User: What is the target, and what is its binding site like?

Reply: It is guanylate kinase from Pasteurellaceae, possibly just one domain. The site combines a strand available for backbone pairing with a hydrophobic helical surface bordered by charged residues. All structures and outcomes here are computed, so experiments might show something different.

User: The target sequence is: MKTIFILPPSREELKKRLVGRGQDSEETIAKRMAEAKSEISHYSEFDYVIVNDDFQQALSELKAILTAERLKLASQEIRHKALIEQLLAK

The starting minibinder, 63 residues long, is: EDEPDARIFFEIIFMDDGEGETLVVPLPVLLKAVDVAERQGITDASLSAFLLRFLRDYERAQQ

Folding the sequences together gives this model.
């Protein structure tokens, strides 16, 4: 299983998104910012990262990740077993 | 032909709005989401908003 982290484009943008969501107090916003930082501090455990800024750019990046995983040997040797057997035949 | 794709799973962690929601999704479902986003136009404000809505609706349809 592969992990994809979707990150905000900046700390300022994350804060804007939290503030714009409603009536949360400054204390609640600060707590949520600290929680996000704590989760992001585990960045060494990520397989992939997408920065969610431009919708089309992020979508393109997600598609690239999915395509790359499909091209790995473990997947392709199953998908193309008959071809590989044919090419290895005497 | 898509059998190997069904064995590939992604854990998606949404940190772009501070909620930290996590979904585990098989590759074919994510490919479907991408196809919908590319072909049908999207009203959601961001990729994360679209994915959370799409995948929630997908899980509902499986019940």
């Amino acid at each position: 299983m592969k992990t994809i982290f979707i990150l905000p484009p900046s700390r300022e943008e994350l804060k804007k998104r939290l503030v714009g969501r409603g009536q949360d107090s400054e204390e609640t916003i600060a707590k949520r910012m600290a929680e996000a930082k704590s989760e992001i501090s585990h960045y060494s455990e990520f397989d992939y990262v997408i920065v969610n800024d431009d919708f089309q750019q992020a979508l393109s990046e997600l598609k690239a990740i999915l395509t790359a995983e499909r091209l790995k040997l473990a997947s392709q040797e199953i998908r193309h077993k008959a071809l590989i057997e044919q090419l290895l035949a005497k | 032909e898509d059998e190997p794709d069904a064995r590939i799973f992604f854990e998606i962690i949404f940190m772009d709005d501070g909620e930290g929601e996590t979904l585990v999704v098989p590759l074919p479902v994510l490919l479907k989401a991408v196809d919908v986003a590319e072909r049908q136009g999207i009203t959601d404000a961001s990729l994360s908003a679209f994915l959370l809505r799409f995948l929630r609706d997908y899980e509902r349809a499986q019940q």

How do they meet?

Reply: The binder's first strand pairs with target K2, I4 and I6. Its second and third helices cover target F55, L59, L62 and L66, while its first helix reaches target R70, I78 and R79. Each trial is compared with the parent, the best design so far.

User: Is the replacement L31->M likely to hurt the interaction?

Reply: No, the predicted interaction stays about the same. Either side chain rests against target L66 from the second helix, so the parent stays.

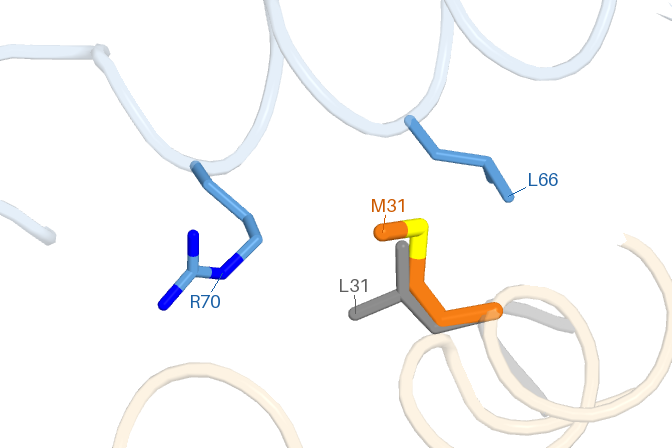
L31->M near target L66 and R70, with the old side chain gray, the new one orange and target residues blue. Dashes in these pictures mark polar contacts in a single prediction; the text goes by what most predictions agree on, which may be fewer bonds.

User: State how E11->N + V24->Y alters the interaction.

Reply: It is predicted to be essentially unaltered. Binder N11 keeps the backbone hydrogen bonds to target K2 and I4, which need no particular side chain. Position 24, on the second strand, still meets target M1.

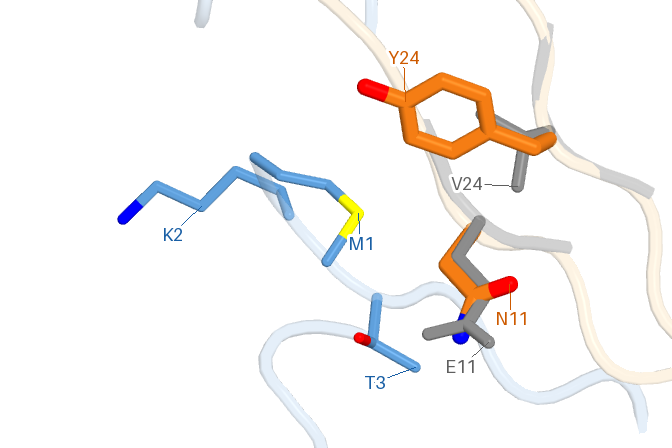
E11->N + V24->Y near target M1, K2 and T3.

User: Which direction does affinity move with F10->P + I12->V?

Reply: Predicted affinity stays roughly put. Proline, which lacks a backbone NH, keeps only target L66 from phenylalanine's broad contacts, and binder F9 loses its hydrogen bond to target K2. Gains may compensate, including binder V12 reaching target I4.

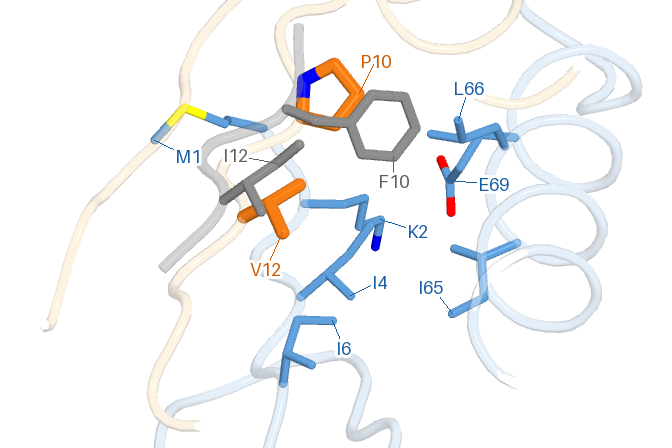
F10->P + I12->V near target K2, I4, I6 and L66.

User: Is R7->F + E19->A likely to hurt?

Reply: No, modelled binding hardly changes. Position 7 in the first helix has no steady target contact either way. Loop position 19 gives up salt bridges to target R21 and R32, suggesting these are dispensable.

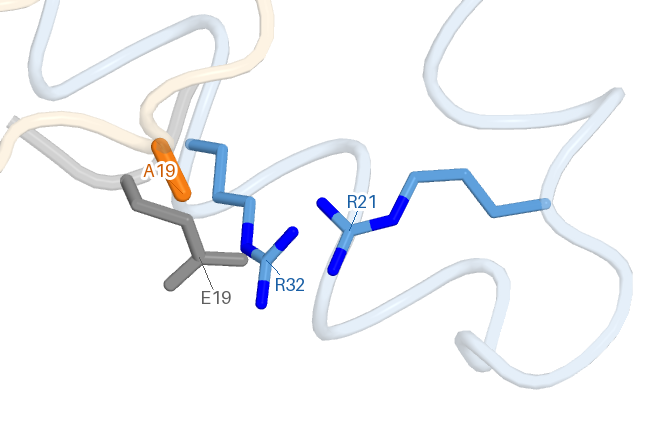
E19->A near target R21 and R32.

User: State how M15->N + D16->Y alters the interaction.

Reply: The prediction is much the same. In this loop, binder N15 hydrogen-bonds to target E39, while Y16 loses aspartate's bonds to target I6, R17 and N52. Binder D17 takes over the salt bridge to target R17, perhaps cushioning the loss.

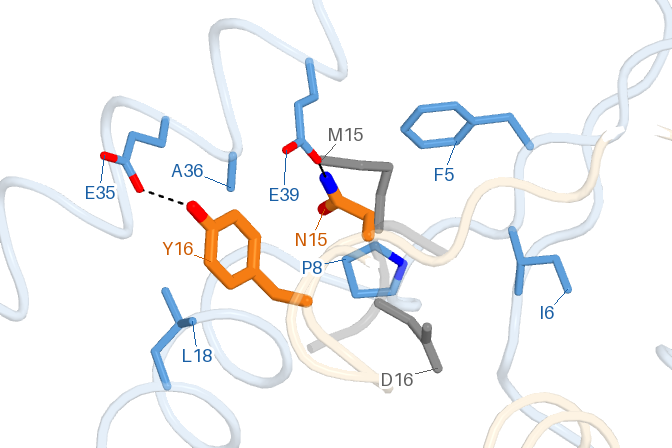
M15->N + D16->Y near target F5, I6, P8 and E39.

User: Which way does affinity move with F10->V + L47->M?

Reply: Hardly anywhere, by the prediction. The smaller binder V10 keeps only target I4, while M47 in the third helix adds target I6 and N52. Losses and gains may cancel.

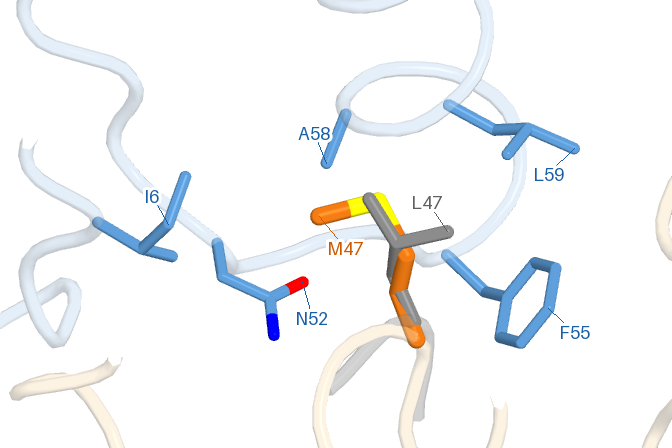
L47->M near target I6, N52, F55, A58 and L59.

User: Would E11->R hurt the interaction?

Reply: No, it is expected to stay about level. Arginine preserves the strand pairing and lies against target M1 and T3 as glutamate does, despite the reversed charge.

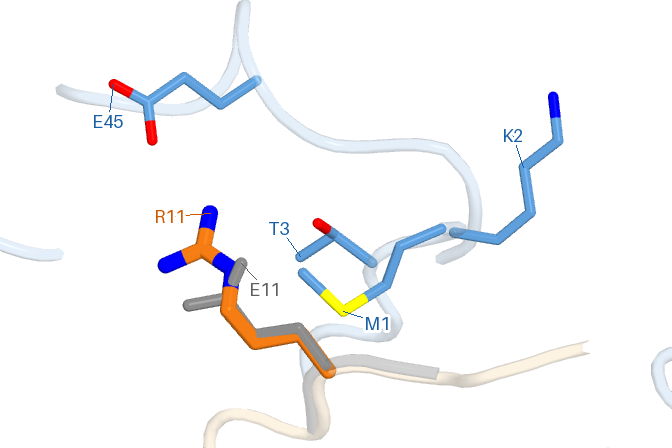
E11->R near target M1, K2, T3 and E45.

User: State how E1->Q + D5->E + M15->K + L51->W alters the interaction.

Reply: The predicted interaction is diminished. Binder Q1 makes no steady contact, and the helical E5 and W51 keep their predecessors' partners. Binder K15 gains a salt bridge to target E39 but leaves target L7 and A36, while binder D16 loses its bridge to target R17. Loop disturbance may contribute, though no replacement is isolated. The starting design remains the parent.

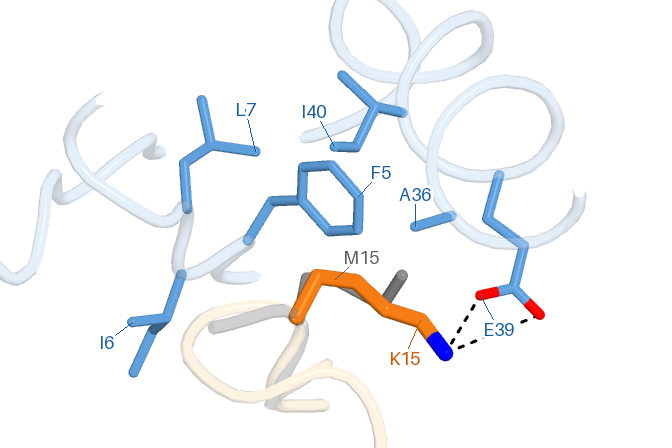
M15->K near target F5, L7, A36 and E39.

User: Which direction does affinity move with I13->R?

Reply: Upward, in the prediction. This first-strand residue keeps its backbone bonds and its contact with target F5, then adds target F46 and a salt bridge to target E39. Arginine plausibly fits because its long stem can lie against aromatic rings while its charged tip reaches the acid. This becomes the parent.

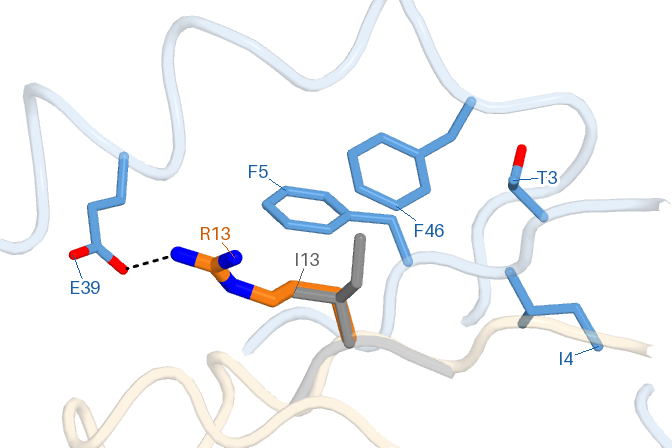
I13->R near target F5, E39 and F46.

User: Is P4->A + L31->M likely to hurt?

Reply: No, it is predicted to help. In the first helix, position 4 trades target S75 for R79 while keeping I78, and binder M31 stays on target L66. The earlier neutral result for L31->M points toward alanine, though that comparison uses another parent. Both carry forward.

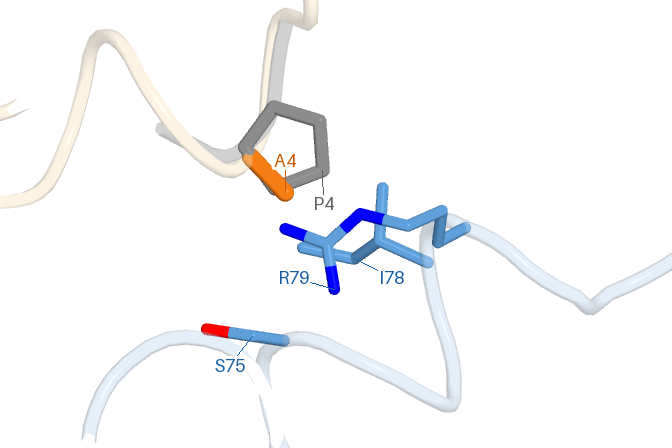
P4->A near target S75, I78 and R79.

User: State how E11->R + D44->S alters the interaction.

Reply: Computed binding is essentially unaltered. Binder R11 keeps the same strand contacts, and loop residue S44 settles closer to target F55 without evident benefit. Neither is kept.

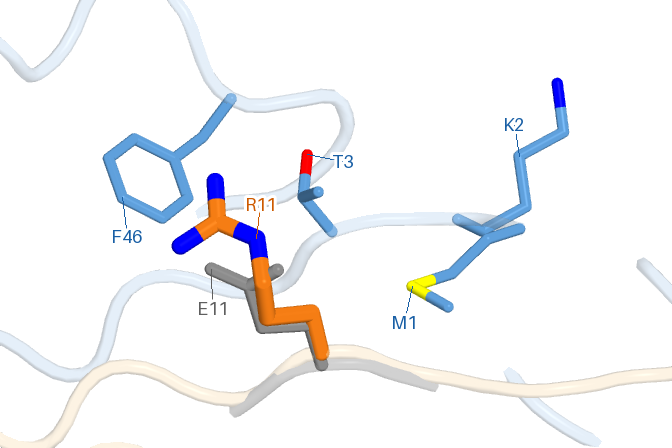
E11->R near target M1, K2, T3 and F46.

User: Where does affinity go with E1->D + E11->R + L23->A + A45->S?

Reply: Predicted affinity goes up. Binder D1 grazes target R79, loop residue S45 grazes target F55, and binder L27 regains target L66. Binder R11 keeps the existing contacts, and A23 on the second strand has no steady ones. These small shifts do not clearly explain the gain or single out a replacement. All four enter the parent.

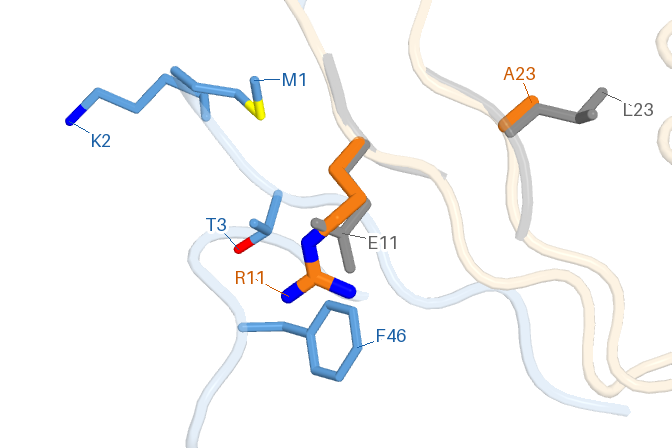
E11->R + L23->A, shown with target M1, K2, T3 and F46.

User: Is L47->E likely to hurt?

Reply: Yes, it is predicted to weaken binding. Leucine covers target F55, A58 and L59, whereas glutamate retains only F55. A charge probably sits poorly on this hydrophobic patch. Binder D16 also loses its bridge to target R17. The parent keeps leucine.

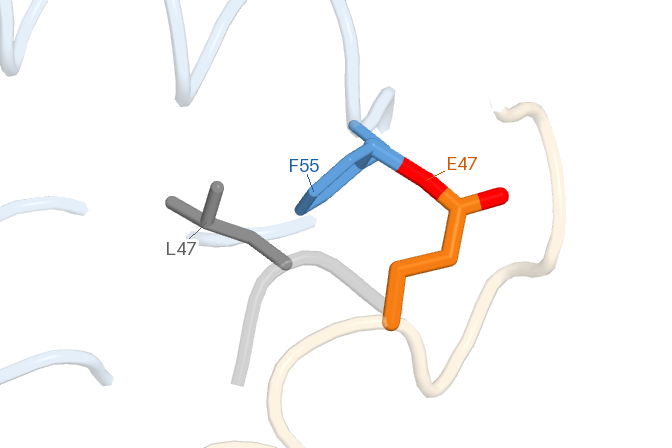
L47->E near target F55, with the old binder laid onto the new pose.

User: State how I42->S alters the interaction.

Reply: It leaves the modelled interaction much as it is. Serine still touches target F55 from the loop, suggesting that hydrophobic bulk is unnecessary here. The parent stands.

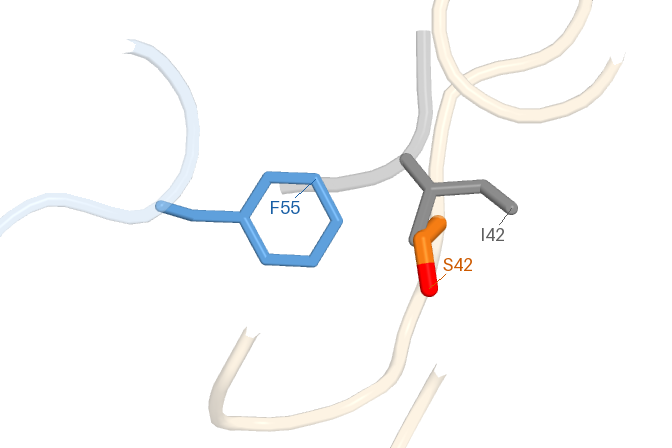
I42->S near target F55.

User: Which direction does affinity move with I12->K + M15->Y + A37->F + L51->I?

Reply: Sharply downward, in the prediction. Binder I12 lies against target I4 and I6, whereas lysine only brushes I4. In the helices, binder F37 loses target F55 and I51 scarcely reaches target L62, while loop residue Y15 retains methionine's partners. Poorer hydrophobic packing is a plausible cause, but the blame cannot be divided. None is kept.

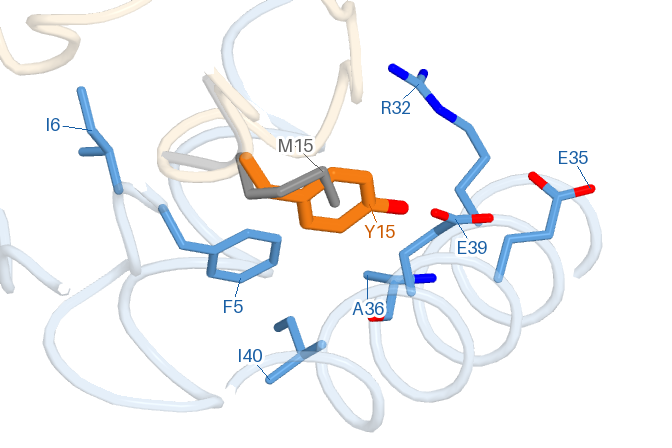
M15->Y near target F5, A36, E39 and I40.

User: Would F14->S + L30->K hurt the interaction?

Reply: Yes, predicted binding is far weaker. Serine on the first strand nearly loses target I6, and lysine on the second helix puts a charge against target L66. Either could spoil the hydrophobic interface, and binder D16 again loses its bridge to target R17. The parent stays.

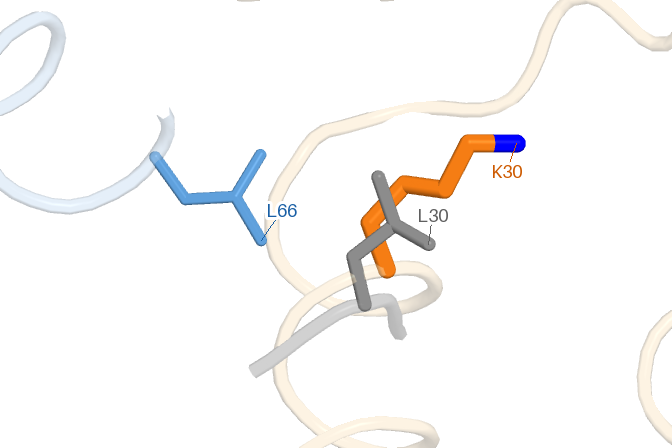
L30->K near target L66.

User: State how I42->Y alters the interaction.

Reply: It is predicted to change little, so isoleucine stays. Tyrosine meets target F55 as isoleucine and serine do, suggesting a tolerant position.

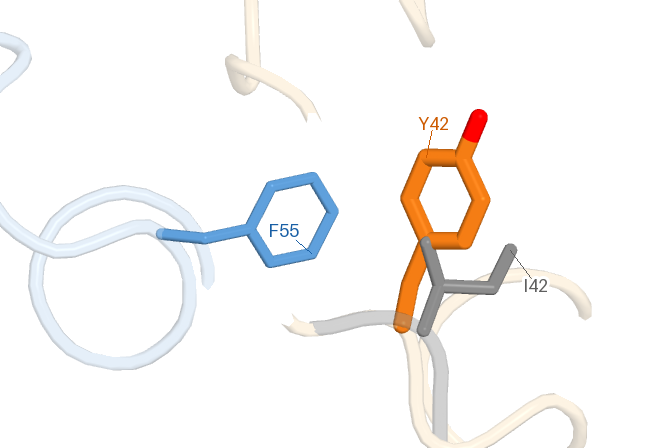
I42->Y near target F55.

User: Which way does affinity move with E19->S + P28->S + I42->V + S45->D?

Reply: Computed affinity stays about level. Binder S19 loses the bridge to target R21, S28 has no steady contact, and V42 and D45 keep their respective close and glancing contacts with target F55. New bridges from binder D2 to target R70 and R79 may compensate. The parent is unchanged.

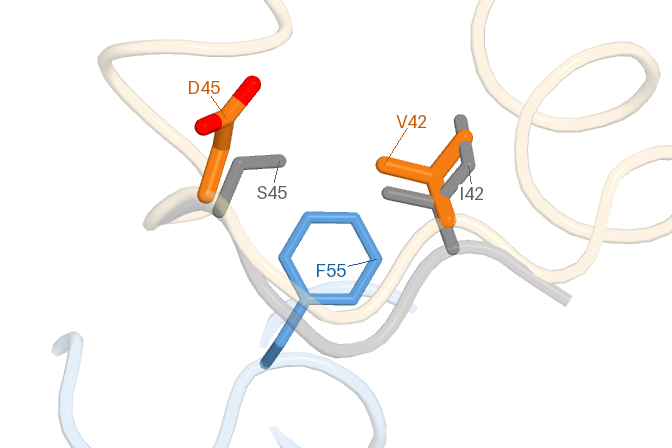
I42->V + S45->D near target F55.

User: Is D16->F + L47->Y likely to hurt?

Reply: Yes, a large loss is predicted. Binder F16 abandons aspartate's whole network, including target I6, R17 and N52, and binder M15 loses its backbone bond to target I6. Binder Y47 adds target I6, N52 and L62, but may crowd the loop. The two effects cannot be separated, and neither replacement is kept.

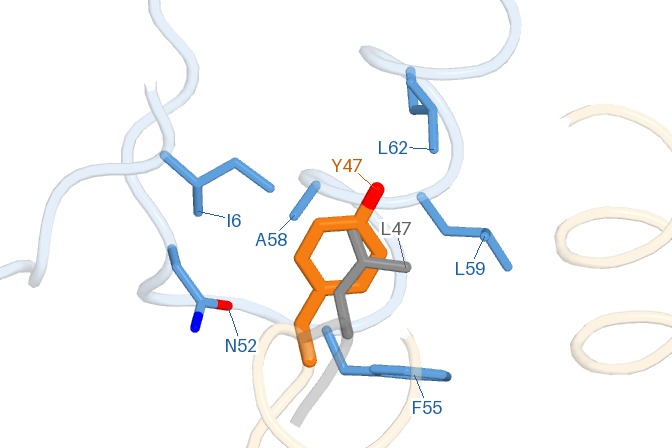
L47->Y near target I6, N52, F55 and L62.

User: Which design is best overall?

Reply: The best predicted binder is: DDEADARIFFRIRFMDDGEGETAVVPLPVLMKAVDVAERQGITDSSLSAFLLRFLRDYERAQQ

It carries E1->D + P4->A + E11->R + I13->R + L23->A + L31->M + A45->S. It is predicted to bind far better than the starting design, with a confidently modelled interface.

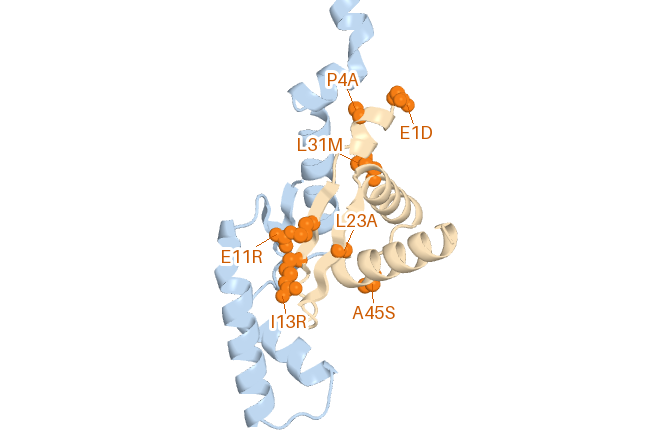
The final complex, with the target pale blue, the binder pale orange and side chains that differ from the start as orange spheres.

User: What does this target want from a binder?

Reply: The predictions favor a strand paired with target K2, I4 and I6, with arginine at binder position 13 reaching target F5, F46 and E39. They also favor hydrophobic side chains at binder positions 12 and 14 against target I6, at 30 against target L66, and at 47 and 51 against target F55, L59 and L62. Of those hydrophobic positions, only 47 is changed alone. Alanine at binder position 4 may help beside target I78 and R79.

An acidic loop residue near target R17 also appears favored. Every trial with weaker predicted binding loses that salt bridge, while the tolerated replacement of binder D16 comes with D17 taking it over. Binder positions 11, 19 and 42 accept varied side chains.

The predictions argue against putting charges on the hydrophobic patch, stripping away the packing around target I6, or adding bulk at the expense of the loop's polar bonds.